Interviewer: The target is a CopZ zinc binding domain-containing protein from Chloroflexota, and the sequence here may be one domain of it. The binder is a 63-residue minibinder.
Target sequence: MPKTKTKTELQPAKWQITATTIRCELVDDFVTIMVNKDWSTRCAWYNRYKQKALEDKKQKFDKKISLKMEKCNGPECSYVIGYRDKLIKEESGEK
Starting binder: SSPMIRFTMTPLNGNTVEVEETLDEAEEMAKKMEEKLKENGVPPKELKQMLRAMKEVIEDLLN

Modelled complex:
Amino acid sequence: MPKTKTKTELQPAKWQITATTIRCELVDDFVTIMVNKDWSTRCAWYNRYKQKALEDKKQKFDKKISLKMEKCNGPECSYVIGYRDKLIKEESGEK
Amino acid sequence: SSPMIRFTMTPLNGNTVEVEETLDEAEEMAKKMEEKLKENGVPPKELKQMLRAMKEVIEDLLN
């Protein structure tokens, strides 16, 4: 796990879930990144497609989605980590 | 009141919009987001794609 802060004052996040929908250029689609109150993260696109394909090999996806999954760097790609780190900075009092 | 979700969207024009709602108001959150995206000039095709992505998240959170 990357260290983003060494001080002891990392509080739980303000919201139960903080989410953002952005264009992910790797999968060429809109994705939604979610950050929970305990700062854990997930990407809804990764969960719905790539994670599901890895968990259930009988699950079939259309060819366009399959090609996109090959390019996905989830579960904790640079977009996911970057969003979480941005939120932590915002809530630590950085304006 | 109950725990809140903060949901933002950044369309291709870069104008980020935000909605805050409780989990119990997921349909209202989607309606408010659609209104905000339309007010910010998001084209219909992109709007449909972004709202589909949001509705998938809402479905996952409710199940």
What does the site look like?

Designer: It centers on a target strand, I17 to T21, with W15 and Q16 leading in. Beside it lie F30, T32 and M34, then a helix carrying R48. The binder's first strand, M4 to T10, pairs with the target strand through backbone H-bonds, while its second helix covers F30, T32, M34 and R48. R6 also forms a salt bridge with the target's E90. Every structure and every binding call we discuss is computed, not measured.

Interviewer: Start with M9K, on the binder's first strand. What happens to binding in that variant?

Designer: It likely goes down, by a large margin. In the baseline, M9 packs against the target's T21. With K9, the model no longer settles on a reliable placement, so there are no new contacts to read. A plausible reason is that a charged side chain replaces a greasy one at a packed spot. The baseline stays as it is.

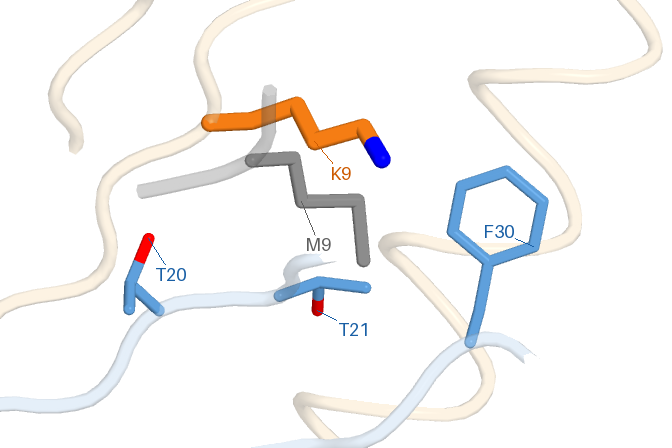
M9K on the binder, with the old side chain in gray, the new one in orange and the target's T20, T21 and F30 in blue. The close-ups each come from a single predicted structure, whose polar contacts are dashed; the discussion ignores those that don't recur across predictions.

Interviewer: Next is Q49W, on the second helix. Would this design bind the target less well than the baseline?

Designer: Yes, less well, by prediction. Q49 lies against the target's F30, and W49 still does. The contacts don't explain the drop; the bulk of tryptophan may simply fit poorly there. Q49 stays.

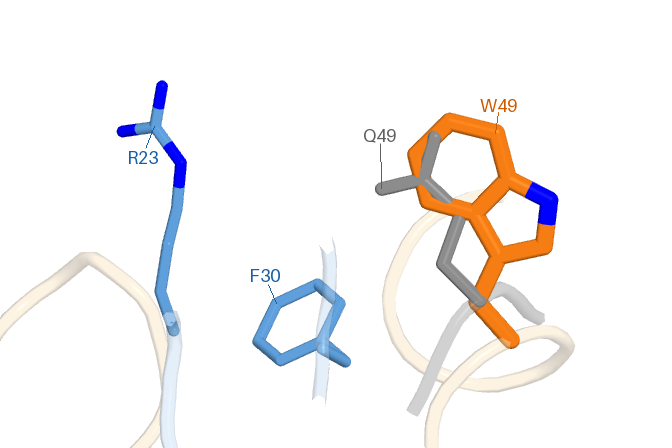
Q49W on the binder, beside the target's R23 and F30.

Interviewer: Now four substitutions at once: P3Y/F7N/L12F/L61Q. Were the binder to carry them, how would it fare?

Designer: Likely much worse than the baseline. F7 covers the target's A19 and T32, but N7 only grazes A19. Y3 has a weaker hold on Q16 than P3 had, and F12 keeps R23 but loses F30. Q61 still touches I17, while the unchanged I5 and E20 lose I17 and W15. Putting polar side chains at two greasy positions may contribute, but nothing here separates the four. None is kept.

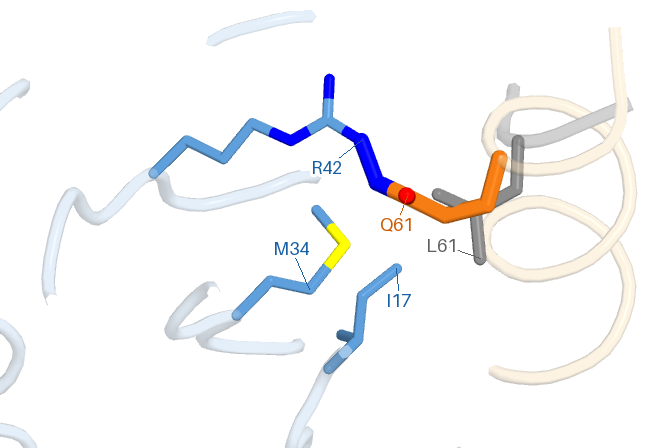
L61Q on the binder, one of the four substitutions, with the target's I17, M34 and R42.

Interviewer: Quick sanity check on E59S, on the second helix: gain, loss or wash?

Designer: Wash, in the prediction. E59 has no steady target contact in this baseline, and neither does S59, so there is probably little to lose. M50 picks up packing on T21, without a visible benefit. E59 stays.

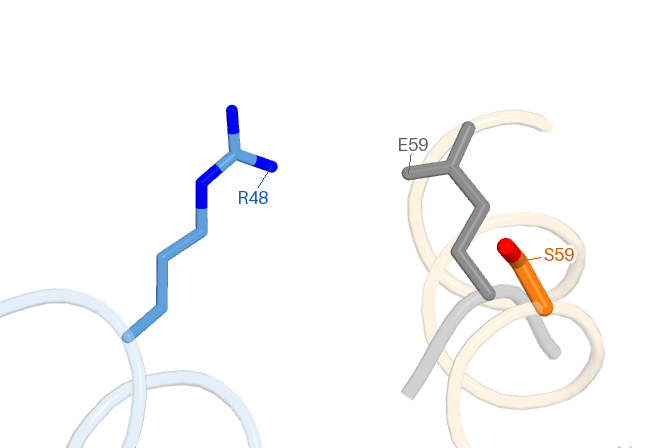
E59S on the binder, near the target's R48.

Interviewer: Another group: P3Q/I5M/T8W/M50W. What happens to binding?

Designer: It likely goes down, again by a lot. The side chain of T8 H-bonds to T20 and to the backbone of A19. W8 keeps the strand's backbone pairing but loses those side-chain bonds, as tryptophan's large, mostly greasy side chain might suggest. Q3 loses Q16, M5 keeps I17, and W50 touches both T21 and F30. The whole pose also shifts, and F7, E20 and E56 each lose a contact. The blame can't be assigned to one substitution, and the baseline is unchanged.

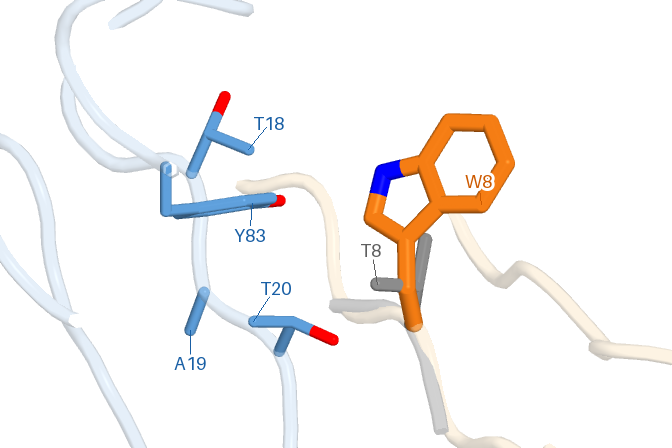
T8W on the binder, one of the four substitutions, with the target's T18, A19, T20 and Y83.

Interviewer: I5L, on the first strand. Would it bind less well than the baseline?

Designer: No, about as well, by prediction. Both I5 and L5 pack on the target's I17. The two are similar in size and equally greasy, which probably explains the tie. I5 stays.

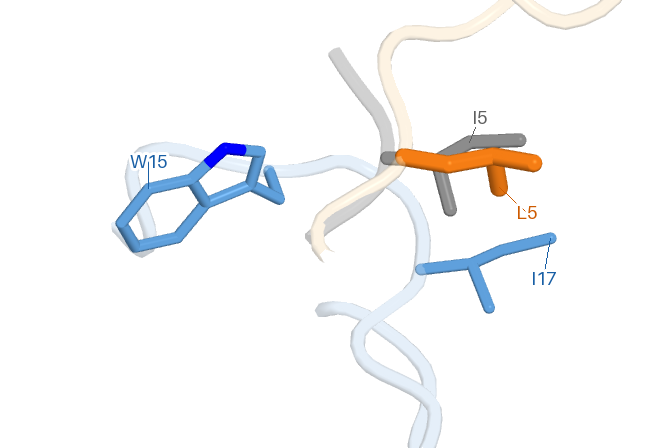
I5L on the binder, beside the target's W15 and I17.

Interviewer: Back to position 59, this time with E59Q. How would the binder fare?

Designer: Likely on par with the baseline. Q59, like E59, makes no steady contact, so losing the charge seems to matter little here. Elsewhere, M50 gains T21 and L12 loses F30. E59 stays.

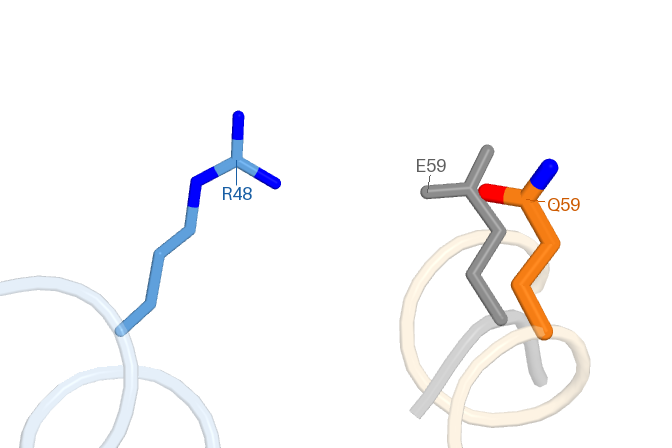
E59Q on the binder, near the target's R48.

Interviewer: V57A, on the second helix: gain, loss or wash?

Designer: Gain, a plain one in the prediction. V57 packs on the target's T32 and M34, and the smaller A57 still reaches both. Nearby, A53 now packs on F30 and its backbone H-bonds to T32, while M4 adds a backbone H-bond with I17. Perhaps the smaller side chain relieves crowding. V57A is carried forward, so the baseline now has A57.

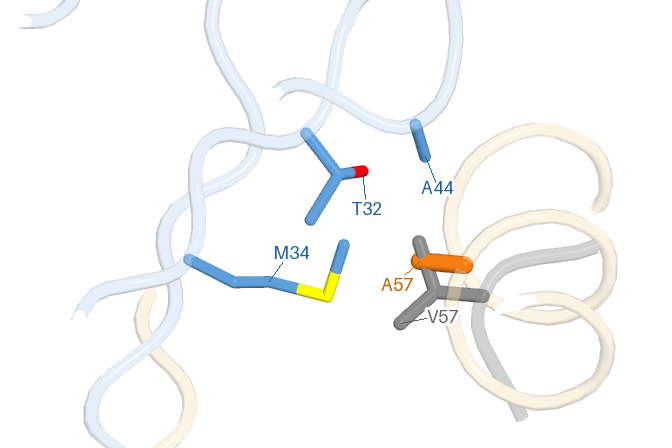
V57A on the binder, with the target's T32, M34 and A44.

Interviewer: On that new baseline, what happens to binding with E56D?

Designer: It likely stays put. E56 packs on the target's R48 and forms a salt bridge with it, and D56 does both as well. The negative charge is preserved, which probably accounts for the result. E56 stays.

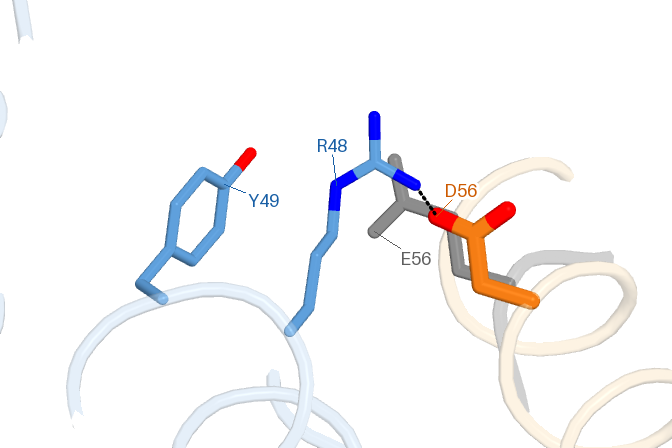
E56D on the binder, with the target's R48 and Y49.

Interviewer: L23F sits in a loop. Would it bind less well than the baseline?

Designer: No, about as well, by prediction. L23 has no steady contact, whereas F23 packs on Q16 and I17. Against that, P3 loses Q16, M4 loses W15, and D60 loses a backbone H-bond to R42. The gains and losses may cancel out. L23 stays.

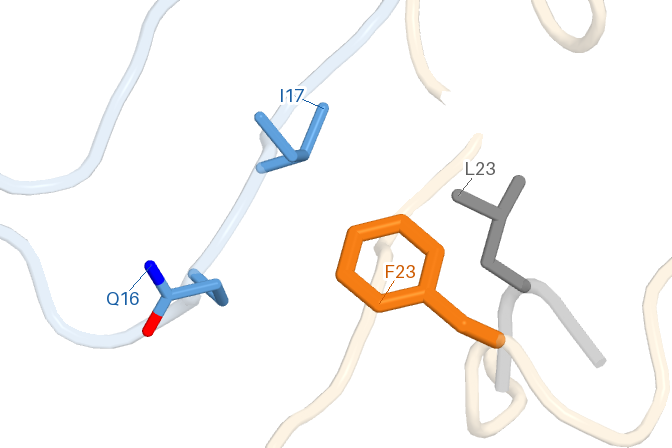
L23F on the binder, beside the target's Q16 and I17.

Interviewer: R6E reverses a charge on the first strand. How would the binder fare?

Designer: Likely on par with the baseline, which is surprising. R6 packs on W15 and T18 and pairs with the oppositely charged E90. E6 loses E90 and T18 but keeps W15 and the backbone H-bonds with I17 and A19. M4 and E20 also let go of W15. That retained backbone pairing may carry most of this position's value, though the contacts don't settle it. R6 stays.

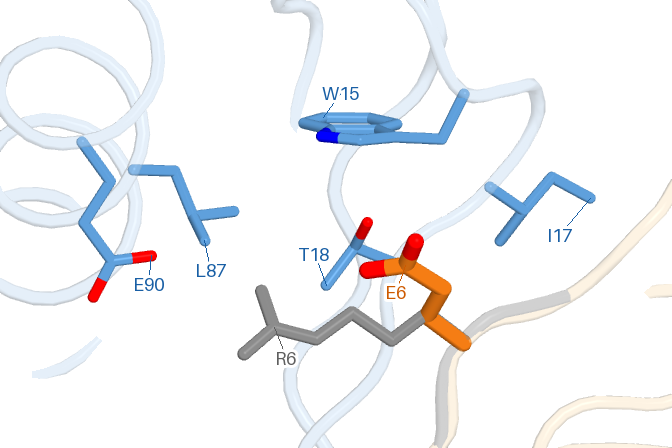
R6E on the binder, with the target's W15, I17, T18, L87 and E90.

Interviewer: K31P puts a proline in the first helix. Gain, loss or wash?

Designer: Wash, in the prediction. Neither K31 nor P31 has a steady target contact. Even so, M4 and E20 lose W15, and T8 loses its side-chain H-bond to the backbone of A19. The contacts don't show why those losses cost nothing. Proline generally disrupts helices, so this tie calls for caution. K31 stays.

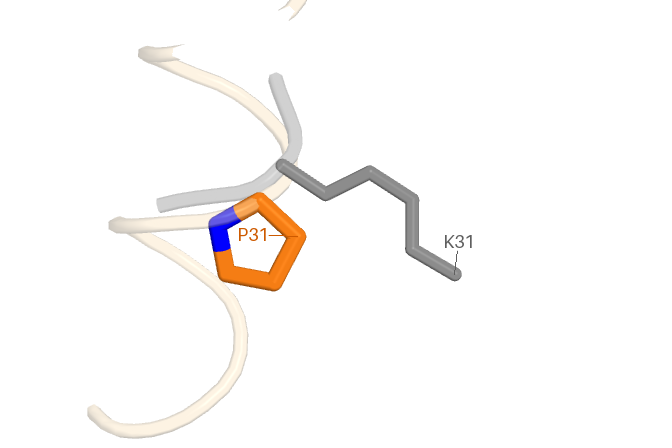
K31P on the binder, with no target residue close enough to be drawn.

Interviewer: Four together again: I5V/E20T/E56Y/L61I. What happens to binding?

Designer: It likely goes up, plainly. V5 still packs on I17, T20 on W15, and I61 on I17 and M34. The clearest change is at position 56: E56's salt bridge with R48 goes, but Y56 still packs on R48, adds packing on Y49 and H-bonds to Y49. An aromatic side chain with a polar group may suit that pair, though the gain belongs to the group as a whole. M4's extra backbone H-bond with I17 is lost. All four join A57 in the baseline.

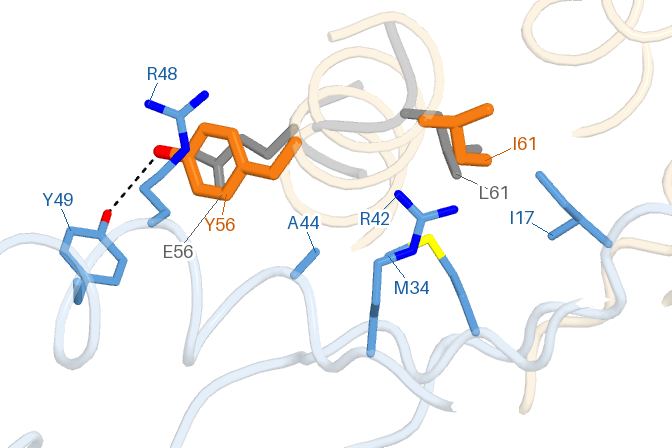
E56Y and L61I on the binder, two of the four substitutions, with the target's I17, M34, R42, A44, R48 and Y49.

Interviewer: From there, F7L/M9G/A53V/E59Y. Would this design bind less well than the baseline?

Designer: Yes, far less well, by prediction. L7 keeps A19 but loses T32, and G9 hardly meets T21. V53 packs on F30, V31 and T32 but gives up its backbone H-bond to T32. In this baseline E59 forms a salt bridge with R48, which Y59 lacks. D60 also loses its H-bonds to R42 and N47. Lost greasy surface on the strand may matter, but the four can't be separated. None is kept.

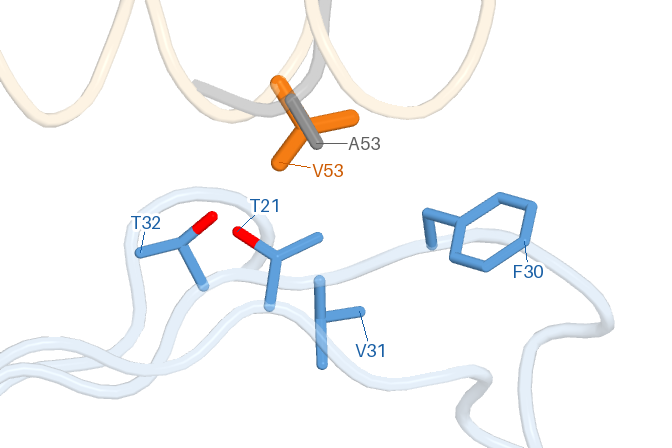
A53V on the binder, one of the four substitutions, with the target's T21, F30, V31 and T32.

Interviewer: T22P, on the binder's second strand. How would it fare?

Designer: Likely on par with the baseline. Neither T22 nor P22 has a steady target contact, which fits a neutral result. T22 stays.

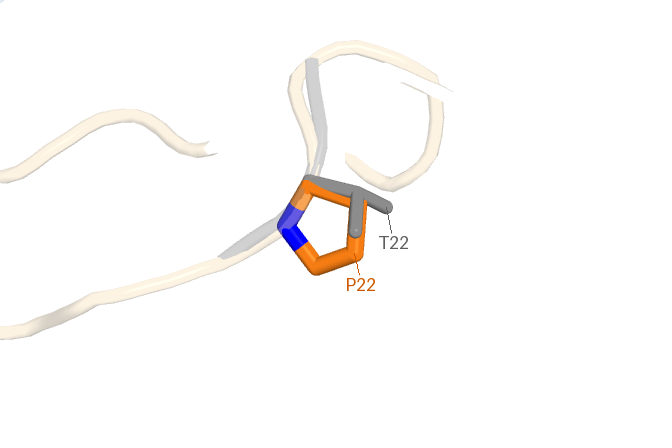
T22P on the binder, with no target residue close enough to be drawn.

Interviewer: And M50L, on the second helix: gain, loss or wash?

Designer: Wash, in the prediction. M50 and L50 both pack on F30, and one greasy side chain seems to serve as well as the other. M50 stays.

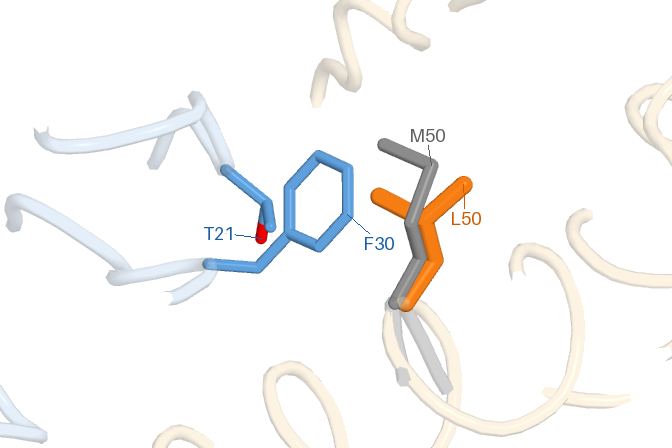
M50L on the binder, with the target's T21 and F30.

Interviewer: So which design finishes on top?

Designer: The one carrying I5V/E20T/E56Y/V57A/L61I, predicted to bind far better than the starting design.
Final binder: SSPMVRFTMTPLNGNTVEVTETLDEAEEMAKKMEEKLKENGVPPKELKQMLRAMKYAIEDILN

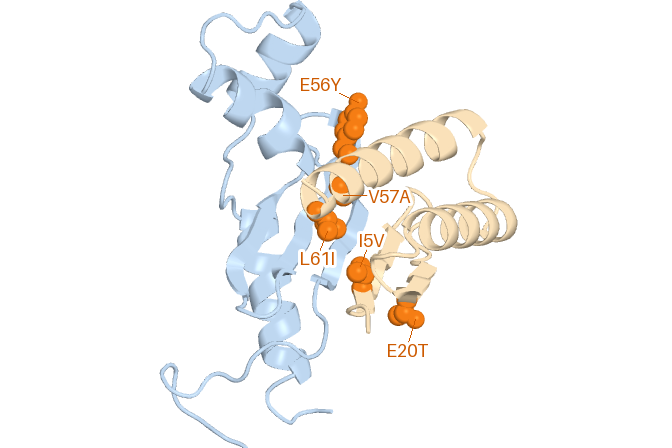
The whole final complex, with the target in pale blue, the binder in pale orange and the side chains that differ from the start as orange spheres.

Interviewer: What does this target want from a binder?

Designer: The predictions favor a strand, M4 to T10, paired by its backbone with the target's I17 to T21. Position 9 wants a greasy side chain against T21, and a charge there is the clearest thing to avoid. Position 5 accepts isoleucine or leucine against I17, and valine sits in the best design. Keeping F7 and T8 looks prudent, though their replacements were only tried in groups.

On the second helix, position 50 takes methionine or leucine against F30, while tryptophan at 49 is disfavored. Position 57 favors a small alanine near T32 and M34. Position 61 probably wants a greasy side chain, and tyrosine at 56 looks promising beside R48 and Y49, but both rest on grouped substitutions. The R6 salt bridge with E90 appears dispensable. Whether any of these designs really binds remains unknown.